Scientist: An arginine on a target helix sits at the centre of this site, between the antibody's heavy-chain and light-chain loops. The target is a RelE/ParE family toxin of a type II toxin-antitoxin system, from the FCB group.

Its sequence: MDEQFQYVTVVETRTFLSDVSRTMTEADREEFVTFIAANPQRGDLIPGTGGIRKIRWGIKGQGKSGGLRVIYYYHSERMPLFLLTAYGKSAKSDLAESEKVVMSRLVQELKDQFLR

The starting antibody Fv: VH: QVQLQQSGGGSVKPGGSLKLSCSASGFTVSDYIMSWVRQTPEKRLEWVASMLNEDLIVYPDTVKGRFTISRDTVKNIVYLQMSSLRSEDTAMYYCVRDPSSSKYWGQGTTVTVSS VL: DVLLTQTPLSLPVSLGEQASISCRSSQSIPERYGLNLFEWYLQKPGQSPKLLIYKVSNRASGVPDRFSGSGSGTDFTLKISRVEAEDLGIYYCFQSQYLPQTFGGGTKLEIK

Folding the sequences together gives this model.
């Protein structure tokens, strides 16, 4: 992993945009994107996914237990950071094994496309 | 360029064991998802193993517990260890490099299980 | 398990004619995270299978543009606009969205 300066390009996938459409205003989303672009490694690695990360994000006006879990992939400055999906705390606790298999395939397809 | 050279096939009796080898060149096996797919004499294709990474290895129920995919990253070889072989395991076995956008198949090696 | 049913099982054609092969899935195969994990393969006589189409409609490297894939959900189609002699062999559809990963039963394309 290169030690370079830090503005990563962020790609918001259609799945991510759909998932946050009812819980984030455009201002909320812009704030999150700005944060993660500056802090791409802040989220925790999800074991077995080949580098997918999870980060909790609080939404203004909600209590301490409100907010979203955002799932994303970041490799390096050589490719964009991808916002993959998001879900509320109560909607989902952990990724199923079948979802980890699909995410591992996604990671390999992205790396093949961008790091060739 | 990319090549997958397979070896280790042959004939065995039911209950026997074989270890298939897939020697890769032109890429590093640990950078890719590596899989095994077999083709029966009836020309059906069946997936039998994938190593997505060291922490995620998957098999169908038909071979789980009997087949093991592994690799040697120094020699750049992928293996399929097969044990408790049955006549139904008779097939041409292919080593496959994933993912879809850069998929590559080896030449195949024949396994025959019969008395 | 996801069952992929190909039709027809055998497809006799004349050179230069269009061919169309159908693959139906017992479960919907959705796009997830920008991936639809559905593929088509051709196995020519005496050769290993080779990827033709990935992600439903993307031609693999070196595949002529007379091959096209389409479909969504449970219904997928491979078309060959003008069949050539080198197109003969067995065609398989494949899904890796669900475990176990599964192939269709095959469609043999052959000359009338």
């Amino acid at each position: 992993m290169d030690e370079q300066f830090q503005y990563v390009t962020v790609v918001e996938t259609r799945t991510f945009l759909s998932d946050v459409s009812r819980t984030m205003t455009e201002a909320d989303r812009e704030e999150f994107v700005t944060f993660i672009a500056a802090n791409p490694q802040r989220g925790d690695l999800i074991p077995g996914t080949g580098g997918i990360r999870k980060i909790r994000w609080g939404i203004k006006g909600q209590g301490k237990s409100g907010g979203l879990r955002v799932i994303y992939y970041y490799h390096s400055e050589r490719m964009p950071l991808f916002l993959l999906t998001a879900y509320g705390k109560s909607a989902k606790s952990d990724l199923a094994e079948s979802e980890k298999v699909v995410m591992s395939r996604l990671v390999q397809e992205l790396k093949d496309q961008f790091l060739r | 360029q990319v090549q997958l050279q397979q070896s280790g096939g042959g004939s065995v009796k039911p209950g026997g064991s074989l270890k298939l080898s897939c020697s890769a060149s032109g890429f590093t096996v640990s950078d890719y998802i590596m899989s095994w797919v077999r083709q029966t004499p009836e020309k059906r294709l069946e997936w039998v193993a994938s190593m997505l990474n060291e922490d995620l290895i998957v098999y169908p129920d038909t071979v789980k517990g009997r087949f093991t995919i592994s690799r040697d990253t120094v020699k750049n070889i992928v293996y399929l260890q097969m044990s408790s072989l049955r006549s139904e395991d008779t097939a041409m076995y292919y080593c496959v490099r994933d993912p879809s956008s850069s998929k590559y198949w080896g030449q195949g090696t024949t396994v025959t299980v019969s008395s | 398990d996801v069952l992929l049913t190909q039709t027809p099982l055998s497809l006799p054609v004349s050179l230069g004619e269009q061919a169309s092969i159908s693959c139906r899935s017992s479960q919907s195969i959705p796009e997830r995270y920008g991936l639809n994990l559905f593929e088509w393969y051709l196995q020519k006589p005496g050769q290993s299978p080779k990827l033709l189409i990935y992600k439903v409609s993307n031609r693999a490297s070196g595949v002529p543009d007379r091959f096209s894939g389409s479909g969504s959900g449970t219904d997928f189609t491979l078309k060959i606009s003008r069949v050539e002699a080198e197109d003969l062999g067995i065609y398989y559809c494949f899904q890796s969205q669900y475990l176990p990963q599964t192939f269709g039963g095959g469609t043999k394309l052959e000359i009338k």

Colleague: That is R105, numbering sequentially along each chain; residues without a chain label are the target's. All structures and binding effects here are computational predictions, with no measurements behind them. Each mutant is compared with the template, the best design so far.

Scientist: Take heavy-chain S50I, D98N and S102T. Heavy-chain S50 has no steady contact, heavy-chain D98 grazes R105, and heavy-chain S102 hydrogen-bonds to D112. Does the combination favour or disfavour binding?

Colleague: It strongly disfavours predicted binding, and no reliable pose emerges. Removing a negative charge near R105 may hurt, but the edits cannot be separated. The template stays.

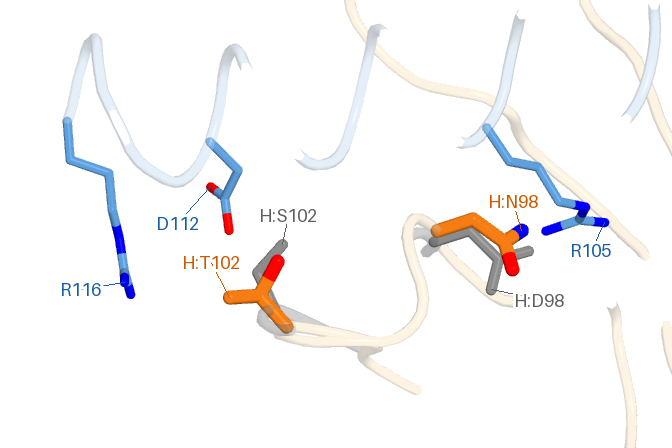
Heavy-chain D98N and S102T overlaid on the earlier pose near R105, D112 and R116, with old side chains gray, new ones orange and target residues blue. Here and below, any dashes link polar atoms that lie close in one sampled model; some don't hold up in repeat predictions, and the text doesn't count them.

Scientist: Heavy-chain S100 brushes E109, and light-chain Q101 hydrogen-bonds to R105. What's the likely effect of heavy-chain S100T with light-chain Q101Y?

Colleague: Likely a gain in binding, so both carry forward. The threonine packs against E109 and hydrogen-bonds to it through side chain and backbone, while the tyrosine rests on V101. Heavy-chain I33 and D98 gain backbone hydrogen bonds to Q108 and R105, respectively. The heavy chain may sit more snugly against the helix.

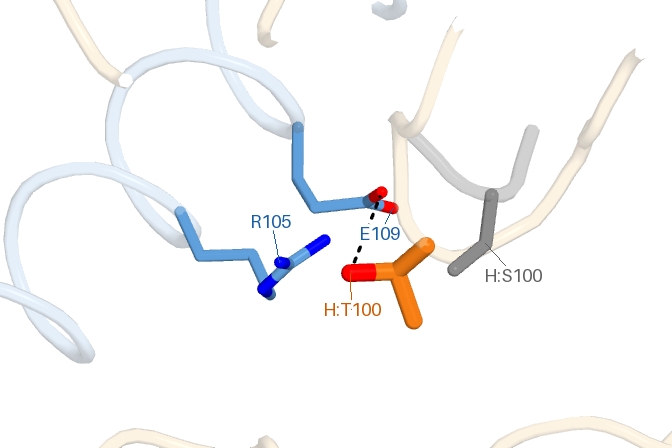
Heavy-chain S100T beside R105 and E109.

Scientist: Now light-chain R32G, L99R and Y101K. The old arginine forms a salt bridge with E99 but lies near positive K92, the leucine touches E97 and S98, and the tyrosine covers V101. Stronger or weaker?

Colleague: Far weaker, by prediction, with no dependable pose. Positive charges near hydrophobic V101 and positive R105 are plausible culprits, as is the lost salt bridge. None is kept.

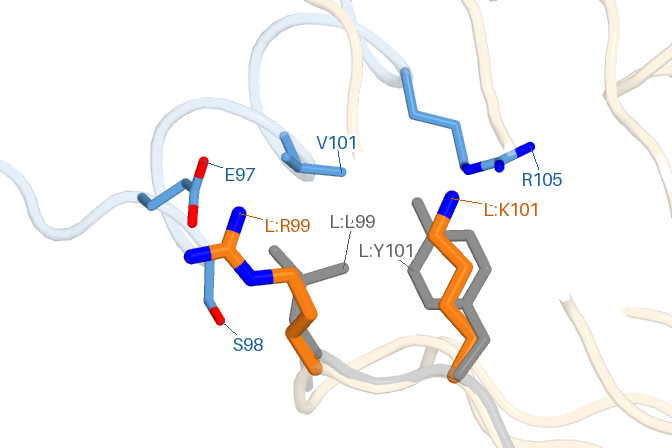
Light-chain L99R and Y101K overlaid on the earlier pose near E97, S98, V101 and R105.

Scientist: Consider light-chain R32L and Y33F. That arginine pairs with E99; the tyrosine hydrogen-bonds to E99 and packs against it, L84, T85, V102, M103 and L106. Better, worse or tie?

Colleague: A predicted tie, leaving the template unchanged. The leucine lies against E99 and V102, and the phenylalanine retains T85, E99, V102 and M103. New nonpolar contact perhaps offsets the lost polar bonds.

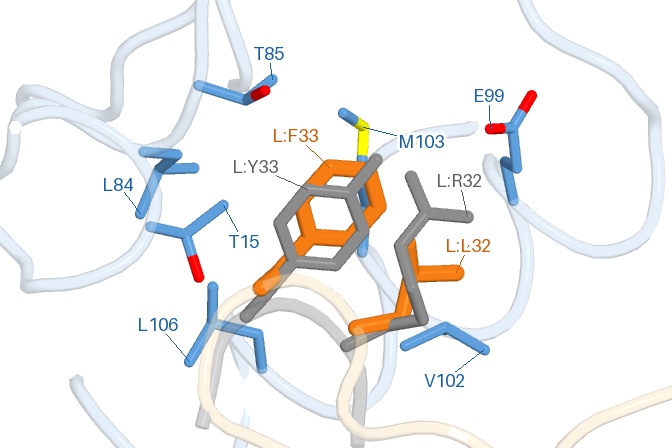
Light-chain Y33F and R32L among T85, E99, V102, M103 and L106.

Scientist: What about heavy-chain L56S with light-chain Y33R and S96T? The leucine touches G48 and V101, the tyrosine fills the patch around M103, and the serine skims V102 and R105. Does this favour binding?

Colleague: It heavily disfavours it in the prediction, and the pose is uncertain. Replacing both a leucine and an aromatic ring with polar groups probably sacrifices hydrophobic packing. These edits are dropped.

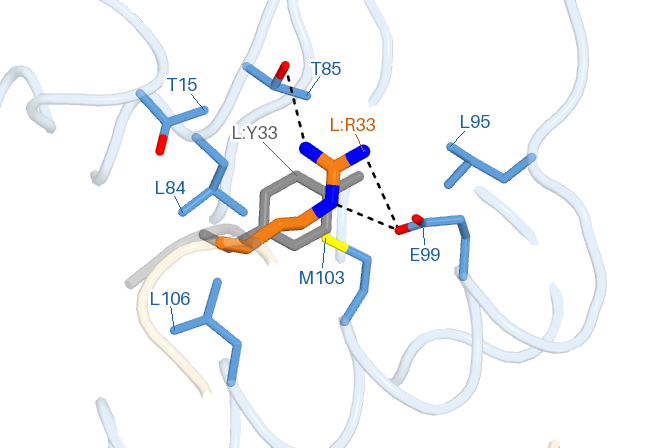
Light-chain Y33R near L84, T85, E99, M103 and L106.

Scientist: Try light-chain Y33F, Y98L and Y101Q, the last a reversion. These tyrosines respectively fill the M103 patch, graze S98 and cover V101. Would that strengthen the grip?

Colleague: Yes, it is predicted to, and this becomes the template. The phenylalanine packs on T85, E99, V102 and M103, while the leucine and glutamine make only glancing contact. Heavy-chain L56 reaches K100, heavy-chain V58 reaches V101, and light-chain R32 hydrogen-bonds to S98, though heavy-chain T100 lets go of E109. Subtle reseating may explain the gain; no single edit can claim it.

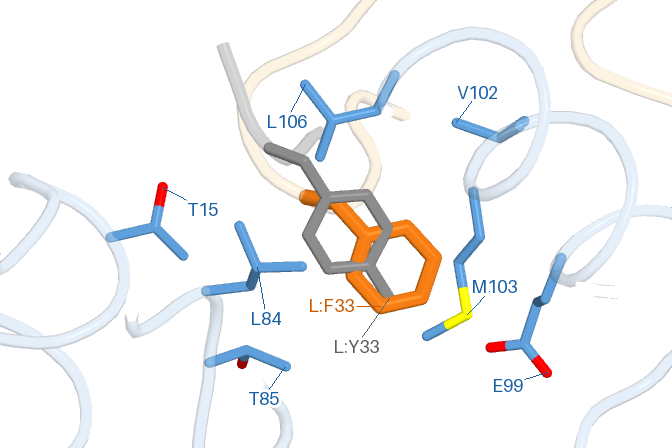
Light-chain Y33F among T85, E99, V102, M103 and L106.

Scientist: Comment on heavy-chain D31N and Y32N with light-chain R32L. The aspartate makes a backbone hydrogen bond to Q108, the tyrosine brushes Q108 and D112, and the arginine hydrogen-bonds to S98 and touches E99.

Colleague: They neither favour nor disfavour predicted binding, so the template holds. Heavy-chain N31 keeps the backbone bond, which needs no particular side chain, and heavy-chain N32 remains peripheral. The leucine again meets E99 and V102, possibly compensating for the arginine.

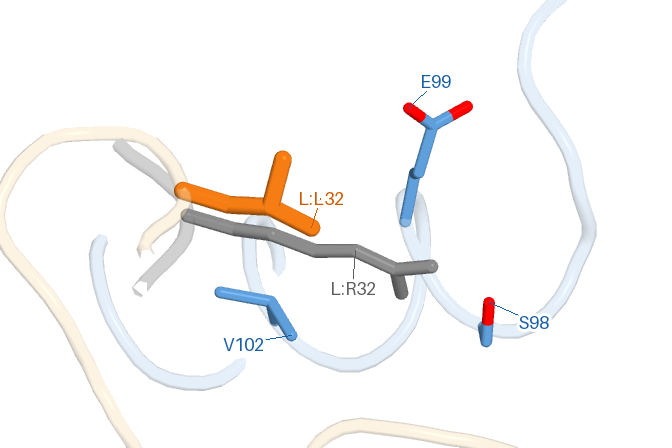
Light-chain R32L beside S98, E99 and V102.

Scientist: Heavy-chain N53 hydrogen-bonds to S104 and the G48 backbone. Heavy-chain L56 contacts G48, K100 and V101, and light-chain L35 contacts V102 and L106. What should follow from heavy-chain N53H and L56I with light-chain L35R?

Colleague: Likely a large loss in binding, so we discard them. The histidine packs against T49, G50, S104 and Q108 without the asparagine's hydrogen bonds. The isoleucine leaves the helix for P47 and G48, and the arginine pairs with E109. That salt bridge seems poor payment for uncovering V101, V102 and L106.

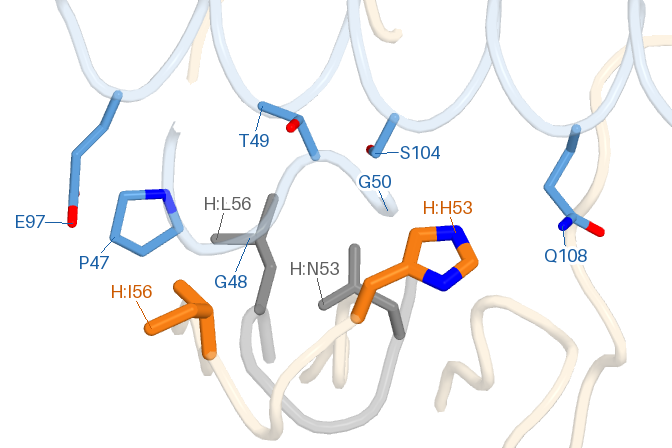
Heavy-chain N53H and L56I near P47, G48, T49, G50, S104 and Q108.

Scientist: Pair heavy-chain N53H with light-chain F33K instead, replacing the asparagine that links G48 and S104 and the ring on the M103 patch. Is that a stronger or weaker binder?

Colleague: Much weaker, as modelled, and it is set aside. The histidine hydrogen-bonds to the G50 backbone but loses S104. The lysine hydrogen-bonds to T85, leaves V102 and approaches K92. Repulsion and poorer packing could contribute, and so could the histidine, which appears in both this mutant and the previous one.

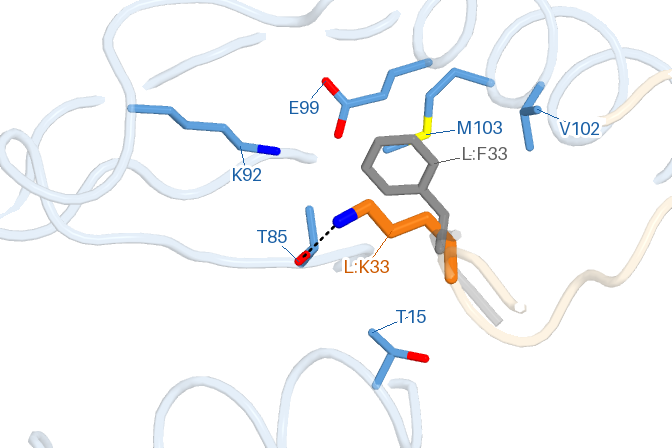
Light-chain F33K near T15, T85, K92, V102 and M103.

Scientist: How would you tag heavy-chain T100L with light-chain L37I and S96L? The threonine skims R105, the leucine packs on V102 and R105, and the serine grazes V101 and R105.

Colleague: A computed tie; the template remains. Heavy-chain L100 packs on R105 and E109, light-chain I37 preserves its predecessor's contacts, and light-chain L96 hardly engages. These positions appear to tolerate aliphatic replacements.

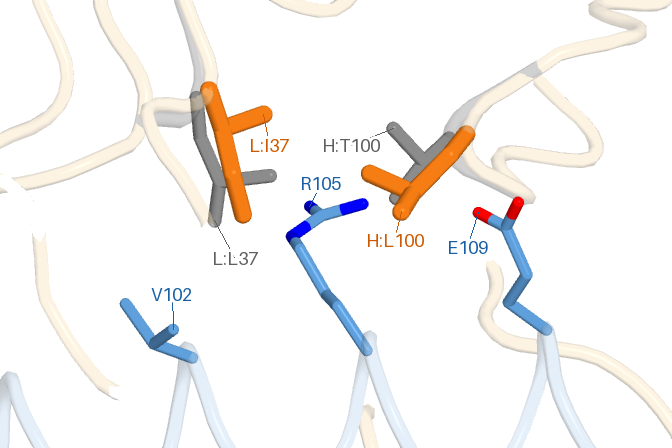
Light-chain L37I and heavy-chain T100L around V102, R105 and E109.

Scientist: Heavy-chain I57 has no lasting contact, while heavy-chain D98 holds R105 by a salt bridge and a backbone hydrogen bond. Do heavy-chain I57P and D98G favour binding or disfavour it?

Colleague: They sharply disfavour predicted binding and are rejected. Neither new residue steadily touches the target, and heavy-chain L56 loses K100 and V101. Glycine removes the arginine's charge partner, while proline may distort its own loop.

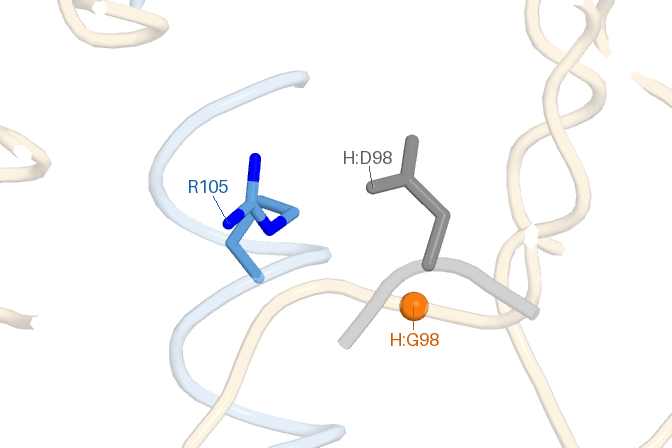
Heavy-chain D98G beside R105.

Scientist: Would heavy-chain L52P and D98E with light-chain L99I tighten the grip? Heavy-chain L52 rests on V101 and S104, the aspartate holds R105, and light-chain L99 spans E97, S98 and V101.

Colleague: No, the predicted grip weakens, so we keep the template. The pose shifts. Glutamate retains the salt bridge without the backbone bond, proline leaves V101, and isoleucine trades E97 for V102. Preserving charge seems insufficient when the surrounding fit changes.

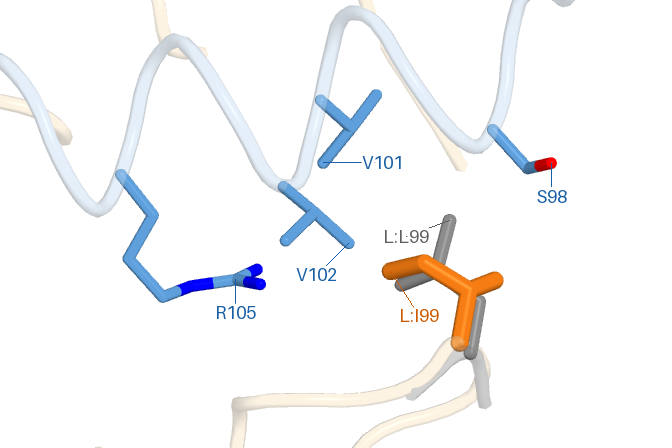
Light-chain L99I near S98, V101, V102 and R105, with the old binder overlaid on the new pose.

Scientist: Give me your reading of light-chain L37F and L99P. The first leucine lies against V102 and R105, the second against E97, S98 and V101.

Colleague: The pair disfavours predicted binding and isn't retained. Phenylalanine extends to E109, where heavy-chain T100 and S101 gain hydrogen bonds. However, proline loses E97, and heavy-chain V58 loses both E97 and V101. Packing at that end of the helix may matter more than bonds to E109.

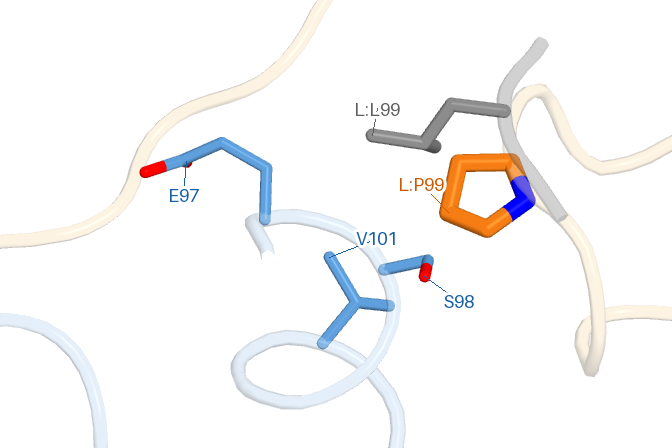
Light-chain L99P beside E97, S98 and V101.

Scientist: What's the likely effect of heavy-chain L56E and D98T with light-chain Q101G? The leucine covers G48, K100 and V101, the aspartate pairs with R105, and the glutamine brushes V101 and R105.

Colleague: Likely a severe loss in binding, with no trustworthy pose, so the template stands. Putting a charge against V101 while removing the partner of R105 could explain it.

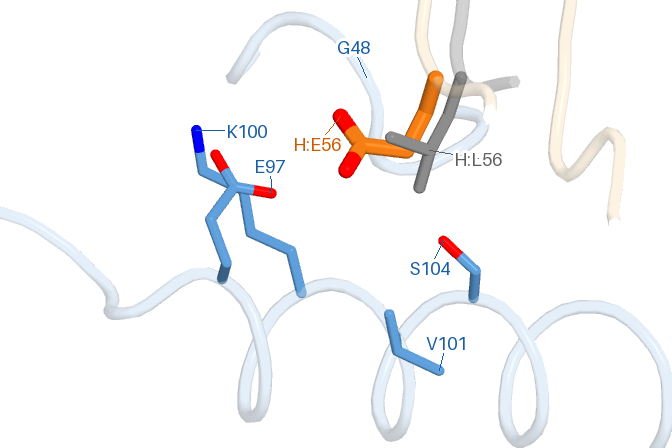
Heavy-chain L56E near G48, E97, K100, V101 and S104.

Scientist: Which design comes out best overall?

Colleague: The one carrying heavy-chain S100T and light-chain Y33F and Y98L. It is predicted to bind far better than the start, with moderate confidence in its interface.

Its sequence: VH: QVQLQQSGGGSVKPGGSLKLSCSASGFTVSDYIMSWVRQTPEKRLEWVASMLNEDLIVYPDTVKGRFTISRDTVKNIVYLQMSSLRSEDTAMYYCVRDPTSSKYWGQGTTVTVSS VL: DVLLTQTPLSLPVSLGEQASISCRSSQSIPERFGLNLFEWYLQKPGQSPKLLIYKVSNRASGVPDRFSGSGSGTDFTLKISRVEAEDLGIYYCFQSQLLPQTFGGGTKLEIK

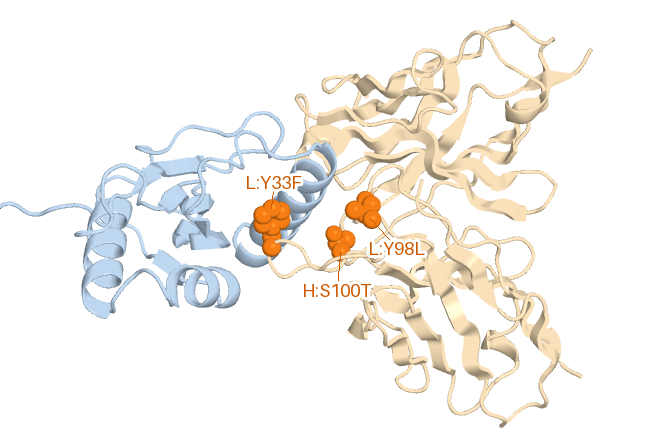
The final complex, with the target pale blue, the binder pale orange and side chains that differ from the start as orange spheres.

Scientist: So what does this target want from a binder?

Colleague: The predictions favour hydrophobic cover along the helix: heavy-chain L52, L56 and V58 and light-chain L99 around V101, light-chain L35 and an aliphatic residue at light-chain 37 over V102, and an aromatic ring at light-chain 33 against M103. They also favour heavy-chain D98 opposite R105 and heavy-chain N53 hydrogen-bonding to G48 and S104. Light-chain 32 and heavy-chain 100 look more permissive.

Because the edits come in groups, individual preferences remain inferences. Still, the predictions argue against charges on the hydrophobic patches, prolines in the contacting loops, neutralising heavy-chain D98, and giving up packing on V101 or V102 to reach E109.